# Substitutions in an antibody Fv against a bacterial GIY-YIG domain-containing protein

The target is a bacterial GIY-YIG domain-containing protein.

Target sequence: MKSKKTAANKSWVVYLLRCNDNSIYTGCTNDIEKRLIAHSKGTASKYTRAKRPVKLLKISRHMNRKEAMRLEIEIKKMPKEKKIVALG

Starting Fv, numbered sequentially along each chain: VH: QVHLVQSGAEVKEPGSSVTVSCKASGGDFRTYVISWVRQAPGQGLEWMGGIILIFGKATSAQRFQGRVTFTADESTTTVYMDLSSLRSDDTAVYYCARGDIYLYLGGGTLYVSAFVSWGQGTLVTVSS VL: EIVMTQSPATLSLSSGERATLSCRASRSVGTSLAWYQQKPGQAPRLLIYDASRLQTGFSARFAGSGSGTEFTLTISSLQSEDSAIYYCQQYLNFGSLTFGQGTKVEIK

Here is the predicted structure of the unmutated complex.
């Protein structure tokens, strides 16, 4: 049998947050509401706990988990000004 | 620049329903919070409710609960307001308006900004 | 609900004068307070957000101040293009947003 991953769950998104110091945080999740609340509490990541995000800038189309994790890694490597365009 | 373009004016009979559309262009549609604000002739502004697109959550002002519905179509980047059981005092200009989602630092909550973009307005006239 | 009360209803001044518009909230809204400018036949435009932050595209002649329950919009040198109705609006919690009744500013 061929791979069954072609019908993979497309519940994942990649998102960008603007932080207090105007830097951009990149993350991925399958529950954006829960994840944003965690960022607001300061419990989502070390980066956003230190930098404290203030605004949701952009969110990707839905994709499977592997695609989201790969895209997140690629965007984290990019210069700030290119990150928003990359989620296109 | 985010632009909001609304559907054209409507004349309706009492007891009927109306749908007003609001098409967004520019920016990232999924991050928007779209509110609806109406203004009766010669009167002030009244918030009716709105939809937080990323969560798919709609809310309405208490006085419109049961009569108004907010929906969205991501493929056309369009938000819709459906108002039912129309009466003469529903005659107004209906605006869509966009806010952004902000994280309240340390509070564990999200908030919606002031209305940074507005549609051109749609006159709905309810005749007798 | 939080009731927003504006005063005066109409402010009629000469060009170049200082205009002062007041907005009171029935309960504290912190700094979650906006001002909008609306000209005849047009949609409102966001002028001030977070009580005191000027929106891009407006002259620094406009200034907002206040917190809690009392807020002020000031126009330092009134110009003819400033003739409009100004609305304050609280946005403390999404789901219960309210506007003031408006203040009409006109040039004599």
């Amino acid at each position: 049998m061929k791979s069954k991953k072609t019908a993979a769950n497309k519940s994942w998104v990649v998102y960008l947050l603007r932080c207090n110091d105007n830097s951009i945080y990149t993350g991925c999740t399958n529950d954006i509401e829960k994840r944003l609340i965690a960022h607001s509490k300061g419990t989502a990541s070390k980066y956003t706990r230190a930098k404290r995000p203030v605004k949701l800038l952009k969110i990707s189309r839905h994709m499977n988990r592997k695609e989201a994790m790969r895209l997140e890694i690629e965007i984290k490597k990019m210069p700030k000004e290119k990150k928003i365009v990359a989620l296109g | 620049q985010v632009h909001l373009v609304q559907s054209g004016a409507e004349v309706k009979e009492p007891g009927s329903s109306v749908t007003v559309s609001c098409k967004a262009s520019g920016g990232d549609f999924r991050t928007y919070v779209i509110s609806w604000v109406r203004q009766a002739p010669g009167q002030g502004l009244e918030w009716m409710g709105g939809i937080i697109l990323i969560f798919g959550k709609a809310t309405s002002a208490q006085r419109f609960q049961g009569r108004v519905t907010f929906t969205a179509d991501e493929s056309t980047t369009t938000v819709y307001m459906d108002l039912s059981s129309l009466r003469s005092d529903d005659t107004a200009v209906y605006y869509c308006a966009r806010g952004d989602i902000y994280l309240y630092l340390g509070g564990g909550t999200l908030y919606v900004s002031a209305f940074v973009s507005w549609g051109q307005g749609t006159l709905v006239t309810v005749s007798s | 609900e939080i009731v927003m009360t504006q005063s005066p209803a109409t402010l009629s001044l000469s060009s170049g004068e200082r205009a002062t518009l007041s907005c009171r909230a029935s309960r504290s809204v912190g700094t979650s307070l906006a001002w909008y400018q609306q000209k005849p036949g047009q949609a409102p435009r966001l002028l001030i957000y977070d009580a005191s932050r000027l929106q891009t595209g407006f002259s620094a002649r406009f200034a907002g101040s206040g917190s809690g329950t009392e807020f002020t919009l000031t126009i330092s040198s009134l110009q003819s293009e400033d003739s409009a109705i100004y609305y304050c609006q609280q946005y403390l919690n999404f789901g219960s947003l309210t506007f003031g009744q408006g203040t009409k500013v006109e040039i004599k």

All structures and outcomes here are computed, with none measured in the lab.

## 1. VH Thr109 to Asn

For the VH Thr109 to Asn mutant, predicted binding is essentially unchanged. Either residue lets this CDR-H3 position hydrogen-bond to the target's helical Ser40 through its backbone, so the side chain probably matters little. Thr stays.

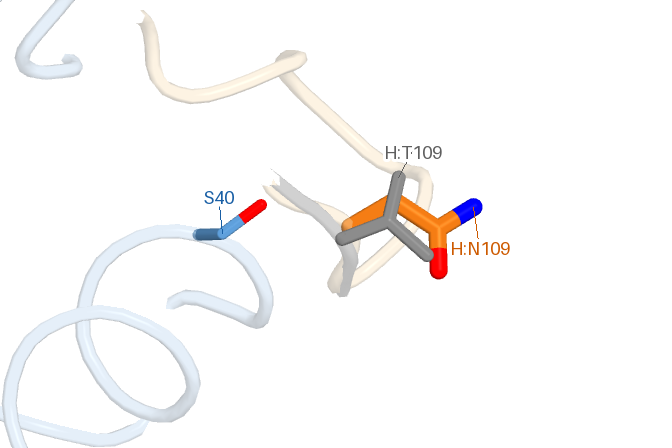
VH Thr109 to Asn beside target Ser40, with the old side chain gray, the new one orange and the target blue. The close-ups each come from a single predicted structure, whose polar contacts are dashed; some don't hold up in repeat predictions, and the text doesn't count them.

## 2. VH Leu103 to Pro

VH Leu103 to Pro is expected to lower affinity, and is dropped. Leucine contacts target His39, Ser40, Pro53 and Val54, and pairs backbones with Val54. The mutant cannot be placed reliably, but proline lacks an amide hydrogen and could plausibly disrupt that pairing.

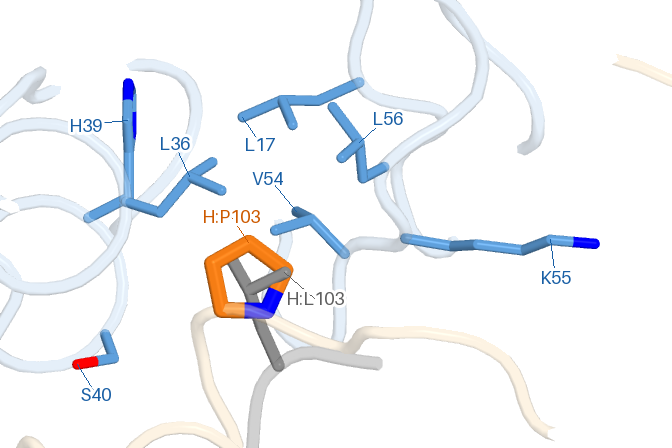
VH Leu103 to Pro amid target Leu17, Leu36, His39, Ser40 and Val54.

## 3. VH Leu105 to Pro

According to the prediction, VH Leu105 to Pro makes the binder better at holding the target. Leucine touches only target Arg52; proline adds His39, Thr48, Arg49, Val54 and a backbone hydrogen bond to Arg52. Nearby, VH Leu103 trades target Ser40 and Pro53 for Leu17 and Leu36. The ring may stiffen CDR-H3 in a favorable shape. This becomes the baseline.

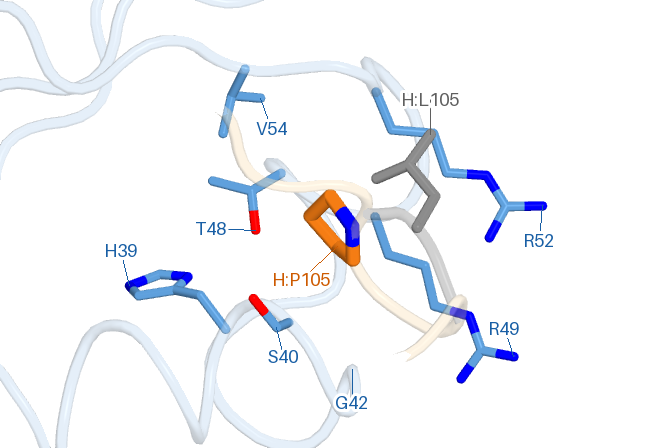
VH Leu105 to Pro near target His39, Thr48, Arg49, Arg52 and Val54, with the old binder laid onto the new pose.

## 4. VH Tyr104 to Glu

With VH Tyr104 to Glu, the modelled interface binds less well. Tyrosine lies against the target's loop at Arg52 and Pro53. Glutamate loses both, gaining a backbone hydrogen bond to Ser40 but no salt bridge to the arginine, and VH Pro105 sheds several contacts. A ring seems to suit this surface better than a charge, and Tyr stays.

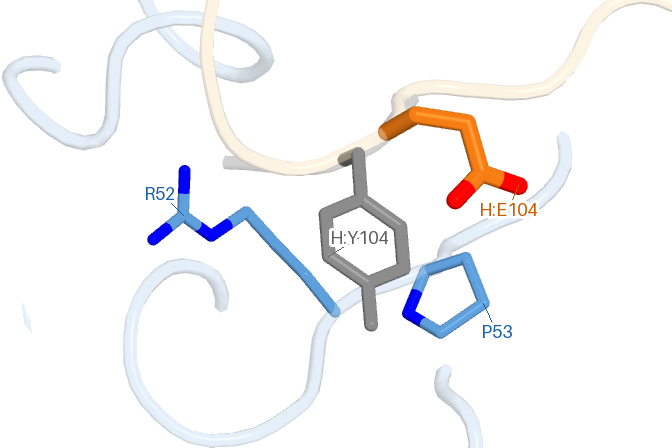
VH Tyr104 to Glu beside target Arg52 and Pro53.

## 5. VH Thr31 to Asn and Tyr104 to Pro

VH Thr31 to Asn with Tyr104 to Pro is expected to lower affinity sharply. In the baseline, the CDR-H1 threonine rests on target Leu56 and Lys58, and the tyrosine on Arg52 and Pro53. No dependable model of this complex emerges, so contacts cannot apportion the loss. Both are discarded.

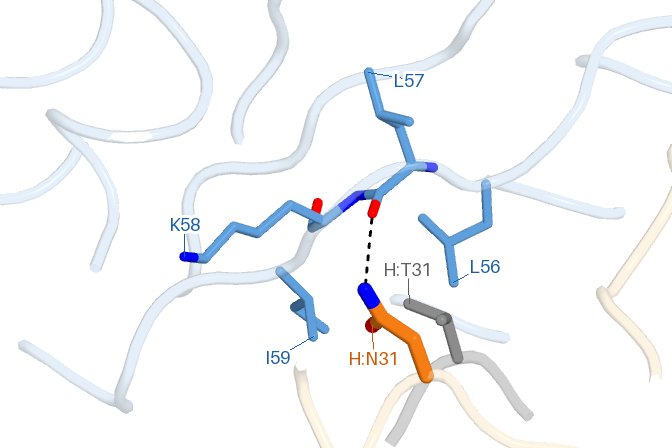
VH Thr31 to Asn beside target Leu56, Leu57, Lys58 and Ile59.

## 6. VH Ile54 to Val

The prediction has VH Ile54 to Val holding the target better. In CDR-H2, valine keeps isoleucine's contacts with target Ile32 and Ile59 and adds Leu56, while VH Thr31 also reaches Ile59. Losing a methylene may let the binder sit closer on this hydrophobic patch. Val joins the baseline.

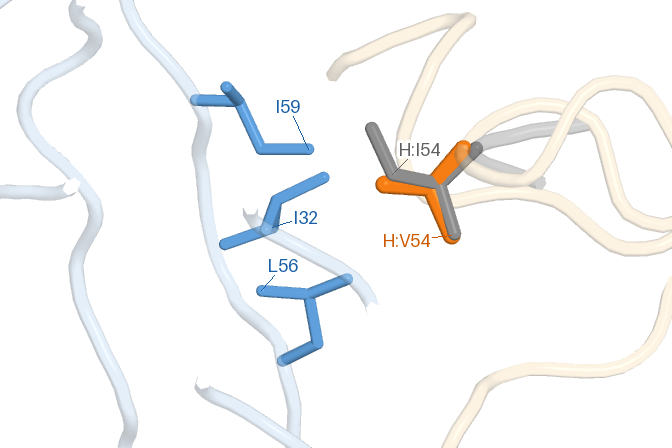
VH Ile54 to Val among target Ile32, Leu56 and Ile59.

## 7. VH Tyr102 to Trp and Leu110 to Ile

For VH Tyr102 to Trp with Leu110 to Ile, predicted binding improves. The larger indole extends the contact from target Lys55 to Val54. Where leucine only grazes target Ser40, isoleucine meets Leu36 and Ile37 on the helix. Either nonpolar gain could be responsible, despite some contacts lost elsewhere, and both enter the baseline.

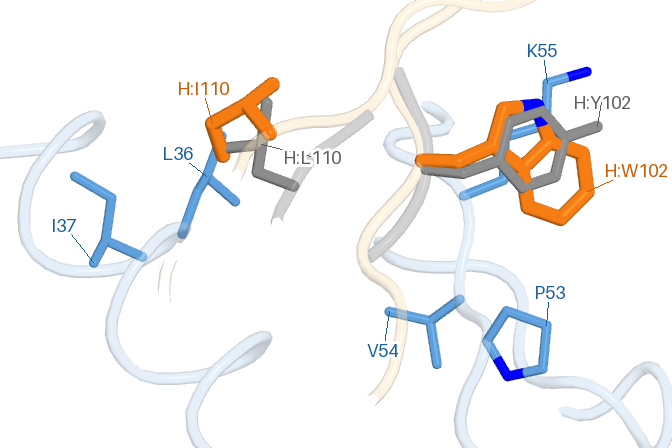
VH Tyr102 to Trp and Leu110 to Ile with target Leu36, Ile37, Pro53, Val54 and Lys55.

## 8. VH Thr31 to Ile

VH Thr31 to Ile is expected to leave affinity intact. Isoleucine adds target Leu57 and Ile59 to threonine's Leu56 and Lys58. However, VH Arg30 now approaches target Arg61, and repulsion may offset the extra burial. Thr stays.

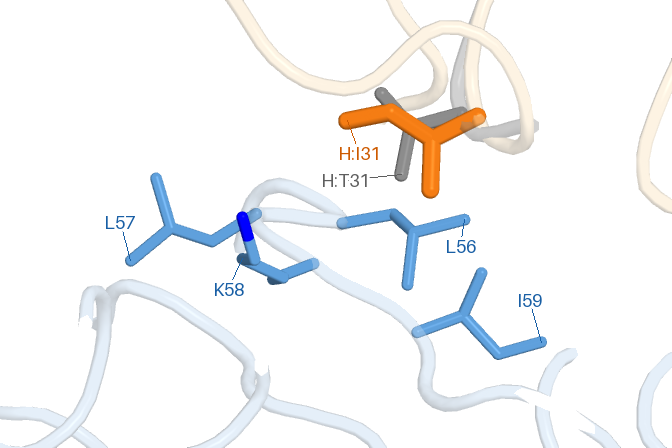
VH Thr31 to Ile along target Leu56, Leu57, Lys58 and Ile59.

## 9. VH Tyr104 to Glu, Gly107 to Glu and Ile110 to Leu

According to the prediction, VH Tyr104 to Glu, Gly107 to Glu and Ile110 to Leu together make the grip much weaker. Glu104 loses target Pro53, Glu107 merely brushes Lys41, much as glycine does, and Leu110 lets go of Leu36 and Ile37. Mutant 4 makes Glu104 a suspect, though the shares are unknown. None is kept.

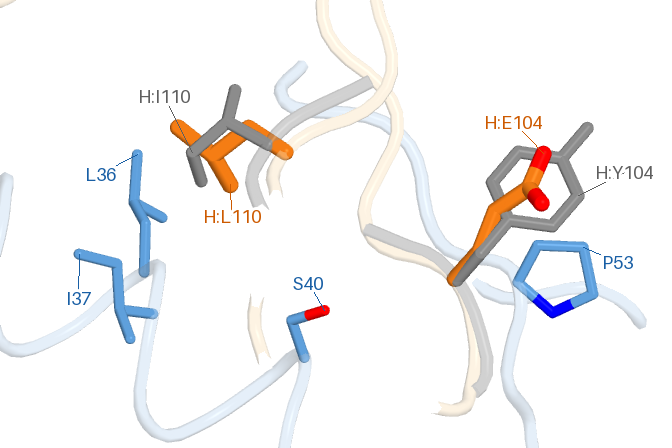
VH Tyr104 to Glu and Ile110 to Leu with target Leu36, Ile37, Ser40 and Pro53.

## 10. VH Leu103 to Tyr

For the VH Leu103 to Tyr mutant, predicted binding is far weaker. The backbone bond to target Val54 survives, and the side chain exchanges Leu36 for His39. That modest shift hardly explains the drop; perhaps the hydroxyl is poorly accommodated in this largely nonpolar pocket between helix and strand. Leu stays.

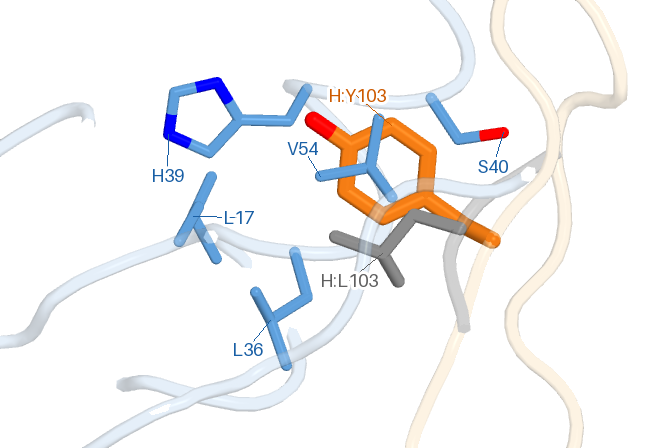
VH Leu103 to Tyr amid target Leu17, Leu36, His39, Ser40 and Val54.

## 11. VH Tyr104 to Leu, Pro105 to Leu and Gly108 to Ala

Combining VH Tyr104 to Leu, Pro105 to Leu and Gly108 to Ala is expected to lower affinity. Both leucines keep their predecessors' target partners (Ser40 and Pro53 for 104, Arg52 for 105), while alanine loses glycine's backbone bond to Ser40. Undoing the proline from mutant 3 may contribute, but nothing isolates it here. The baseline stands.

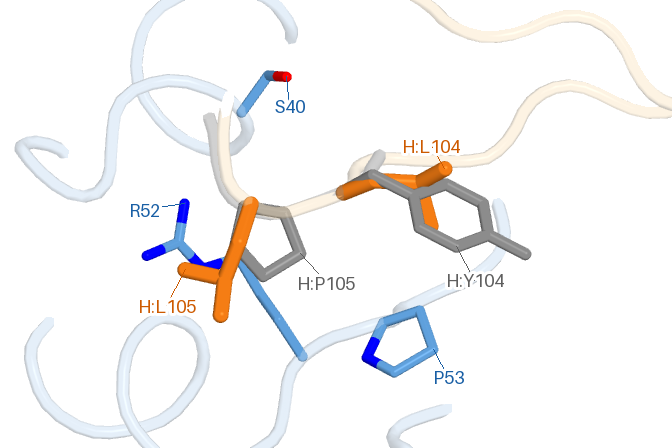
VH Tyr104 to Leu and Pro105 to Leu near target Ser40, Arg52 and Pro53.

## 12. VH Leu103 to Phe and Ile110 to Gln

In the prediction, VH Leu103 to Phe with Ile110 to Gln holds the target about equally well. Phenylalanine loses target Leu17 but keeps Leu36, Ser40 and the Val54 backbone bond, while glutamine gives up Leu36 and Ile37. Tolerance of Phe hints that tyrosine's hydroxyl is the problem in mutant 10, although the second substitution clouds the comparison. Neither is kept.

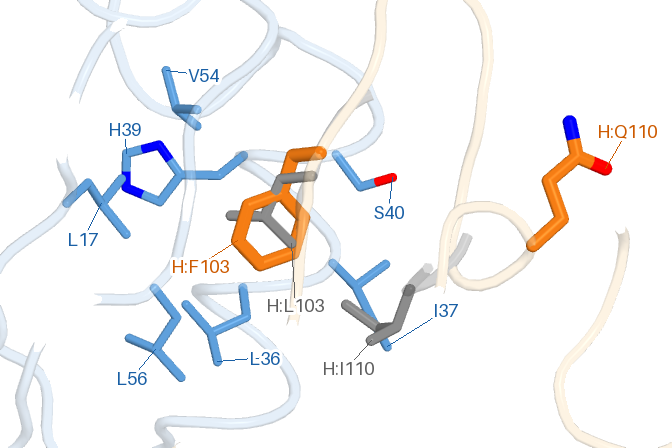
VH Leu103 to Phe and Ile110 to Gln with target Leu17, Leu36, Ile37, Ser40 and Val54.

## 13. VH Phe55 to Ile, Gly108 to Ala and Thr109 to Pro

With VH Phe55 to Ile, Gly108 to Ala and Thr109 to Pro, modelled binding is about the same. Ile55 retains target Glu33 but loses Ile32 and Leu36, and Ala108 forfeits the Ser40 bond. Pro109 keeps its own bond to Ser40 and adds Ile37. Losses and gains may cancel, and the baseline is unchanged.

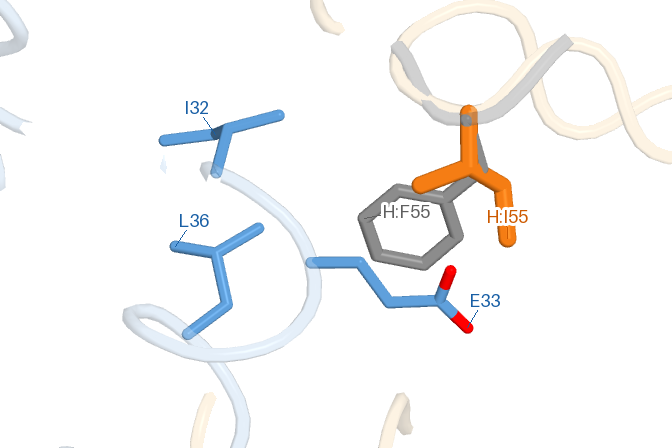
VH Phe55 to Ile beside target Ile32, Glu33 and Leu36.

## 14. VH Gly108 to Tyr

VH Gly108 to Tyr is expected to have little effect on affinity. The backbone bond to target Ser40 gives way to contact with Lys41, and VH Ile110 leaves Leu36 and Ile37. There is apparently room for a ring, but no net benefit, so Gly stays.

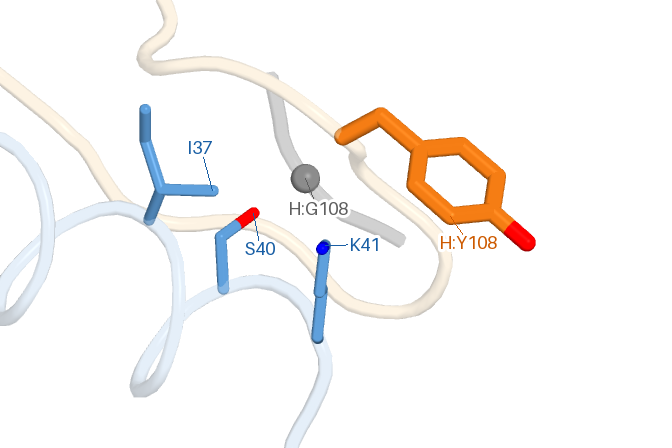
VH Gly108 to Tyr near target Ile37, Ser40 and Lys41.

## 15. VH Leu103 to Ile, Ile110 to Glu and Tyr111 to Phe

According to the prediction, VH Leu103 to Ile, Ile110 to Glu and Tyr111 to Phe together strengthen the hold. Ile103 swaps target Leu17 for His39 and keeps the Val54 bond. Glu110 makes no lasting contact, but Phe111 takes over Leu36 and Ile37, which tyrosine does not engage. VH Gly106 and Gly107 also gain backbone bonds to Ser40. The loop seems to reseat itself, and no single substitution can be credited. All three enter the baseline.

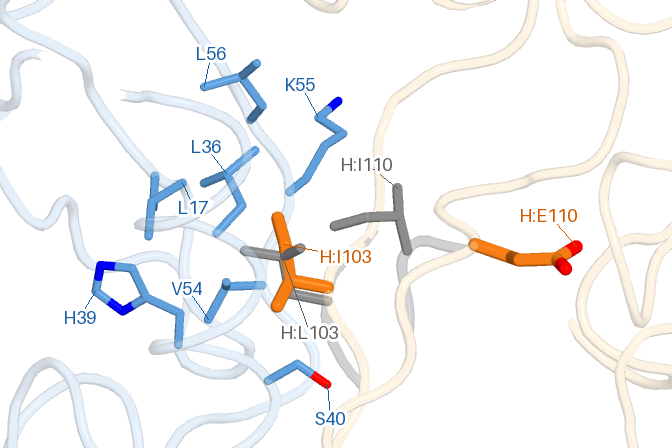
VH Leu103 to Ile and Ile110 to Glu with target Leu17, Leu36, His39, Ser40 and Val54.

## 16. VH Gly108 to Ser

For the VH Gly108 to Ser mutant, predicted binding is no different. Serine preserves the backbone bond to target Ser40, and its hydroxyl appears to add nothing. Gly stays.

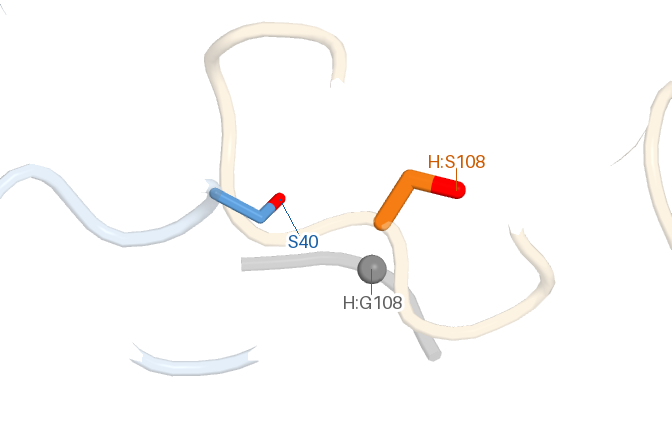
VH Gly108 to Ser beside target Ser40.

## The final design and what the target wants

Mutant 15 is the best overall, with a confidently modelled interface and far better predicted binding than the start. It carries VH Val54, Trp102, Ile103, Pro105, Glu110 and Phe111, with VL unchanged.

Final sequence: VH: QVHLVQSGAEVKEPGSSVTVSCKASGGDFRTYVISWVRQAPGQGLEWMGGIILVFGKATSAQRFQGRVTFTADESTTTVYMDLSSLRSDDTAVYYCARGDIWIYPGGGTEFVSAFVSWGQGTLVTVSS VL: EIVMTQSPATLSLSSGERATLSCRASRSVGTSLAWYQQKPGQAPRLLIYDASRLQTGFSARFAGSGSGTEFTLTISSLQSEDSAIYYCQQYLNFGSLTFGQGTKVEIK

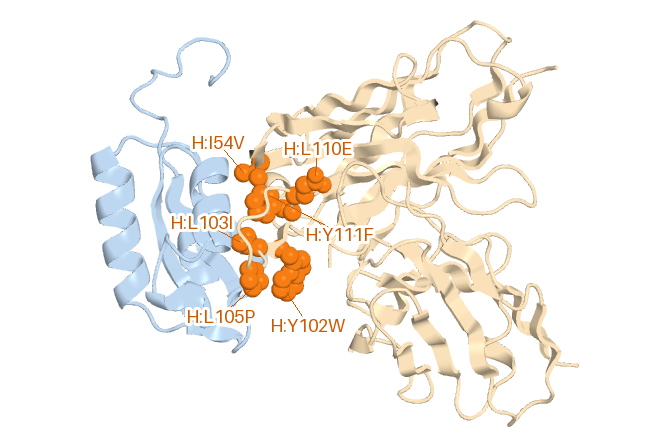
The final complex, with the target pale blue, the binder pale orange and side chains that differ from the start as orange spheres.

The predictions favor a CDR-H3 that pairs its backbone with the target's strand, through VH Ile101 to Leu56 and VH 103 to Val54, while its glycine-rich stretch hydrogen-bonds to Ser40. They favor a nonpolar residue such as Ile or Leu at VH 103, Tyr at 104, Pro at 105 and possibly Trp at 102. The best designs also cover target Leu36 and Ile37 with a hydrophobic side chain from VH 110 or 111.

Outside CDR-H3, the smaller Val is preferred at VH 54, against target Ile32. Salt bridges from VH Asp100 to target Lys55 and VH Lys57 to target Glu33 persist, though neither is tested. VH 108 and 109 tolerate some variation. The substitutions to avoid are Pro or Tyr at VH 103 and Glu at 104, and every mutant that replaces Tyr104 is predicted to bind worse.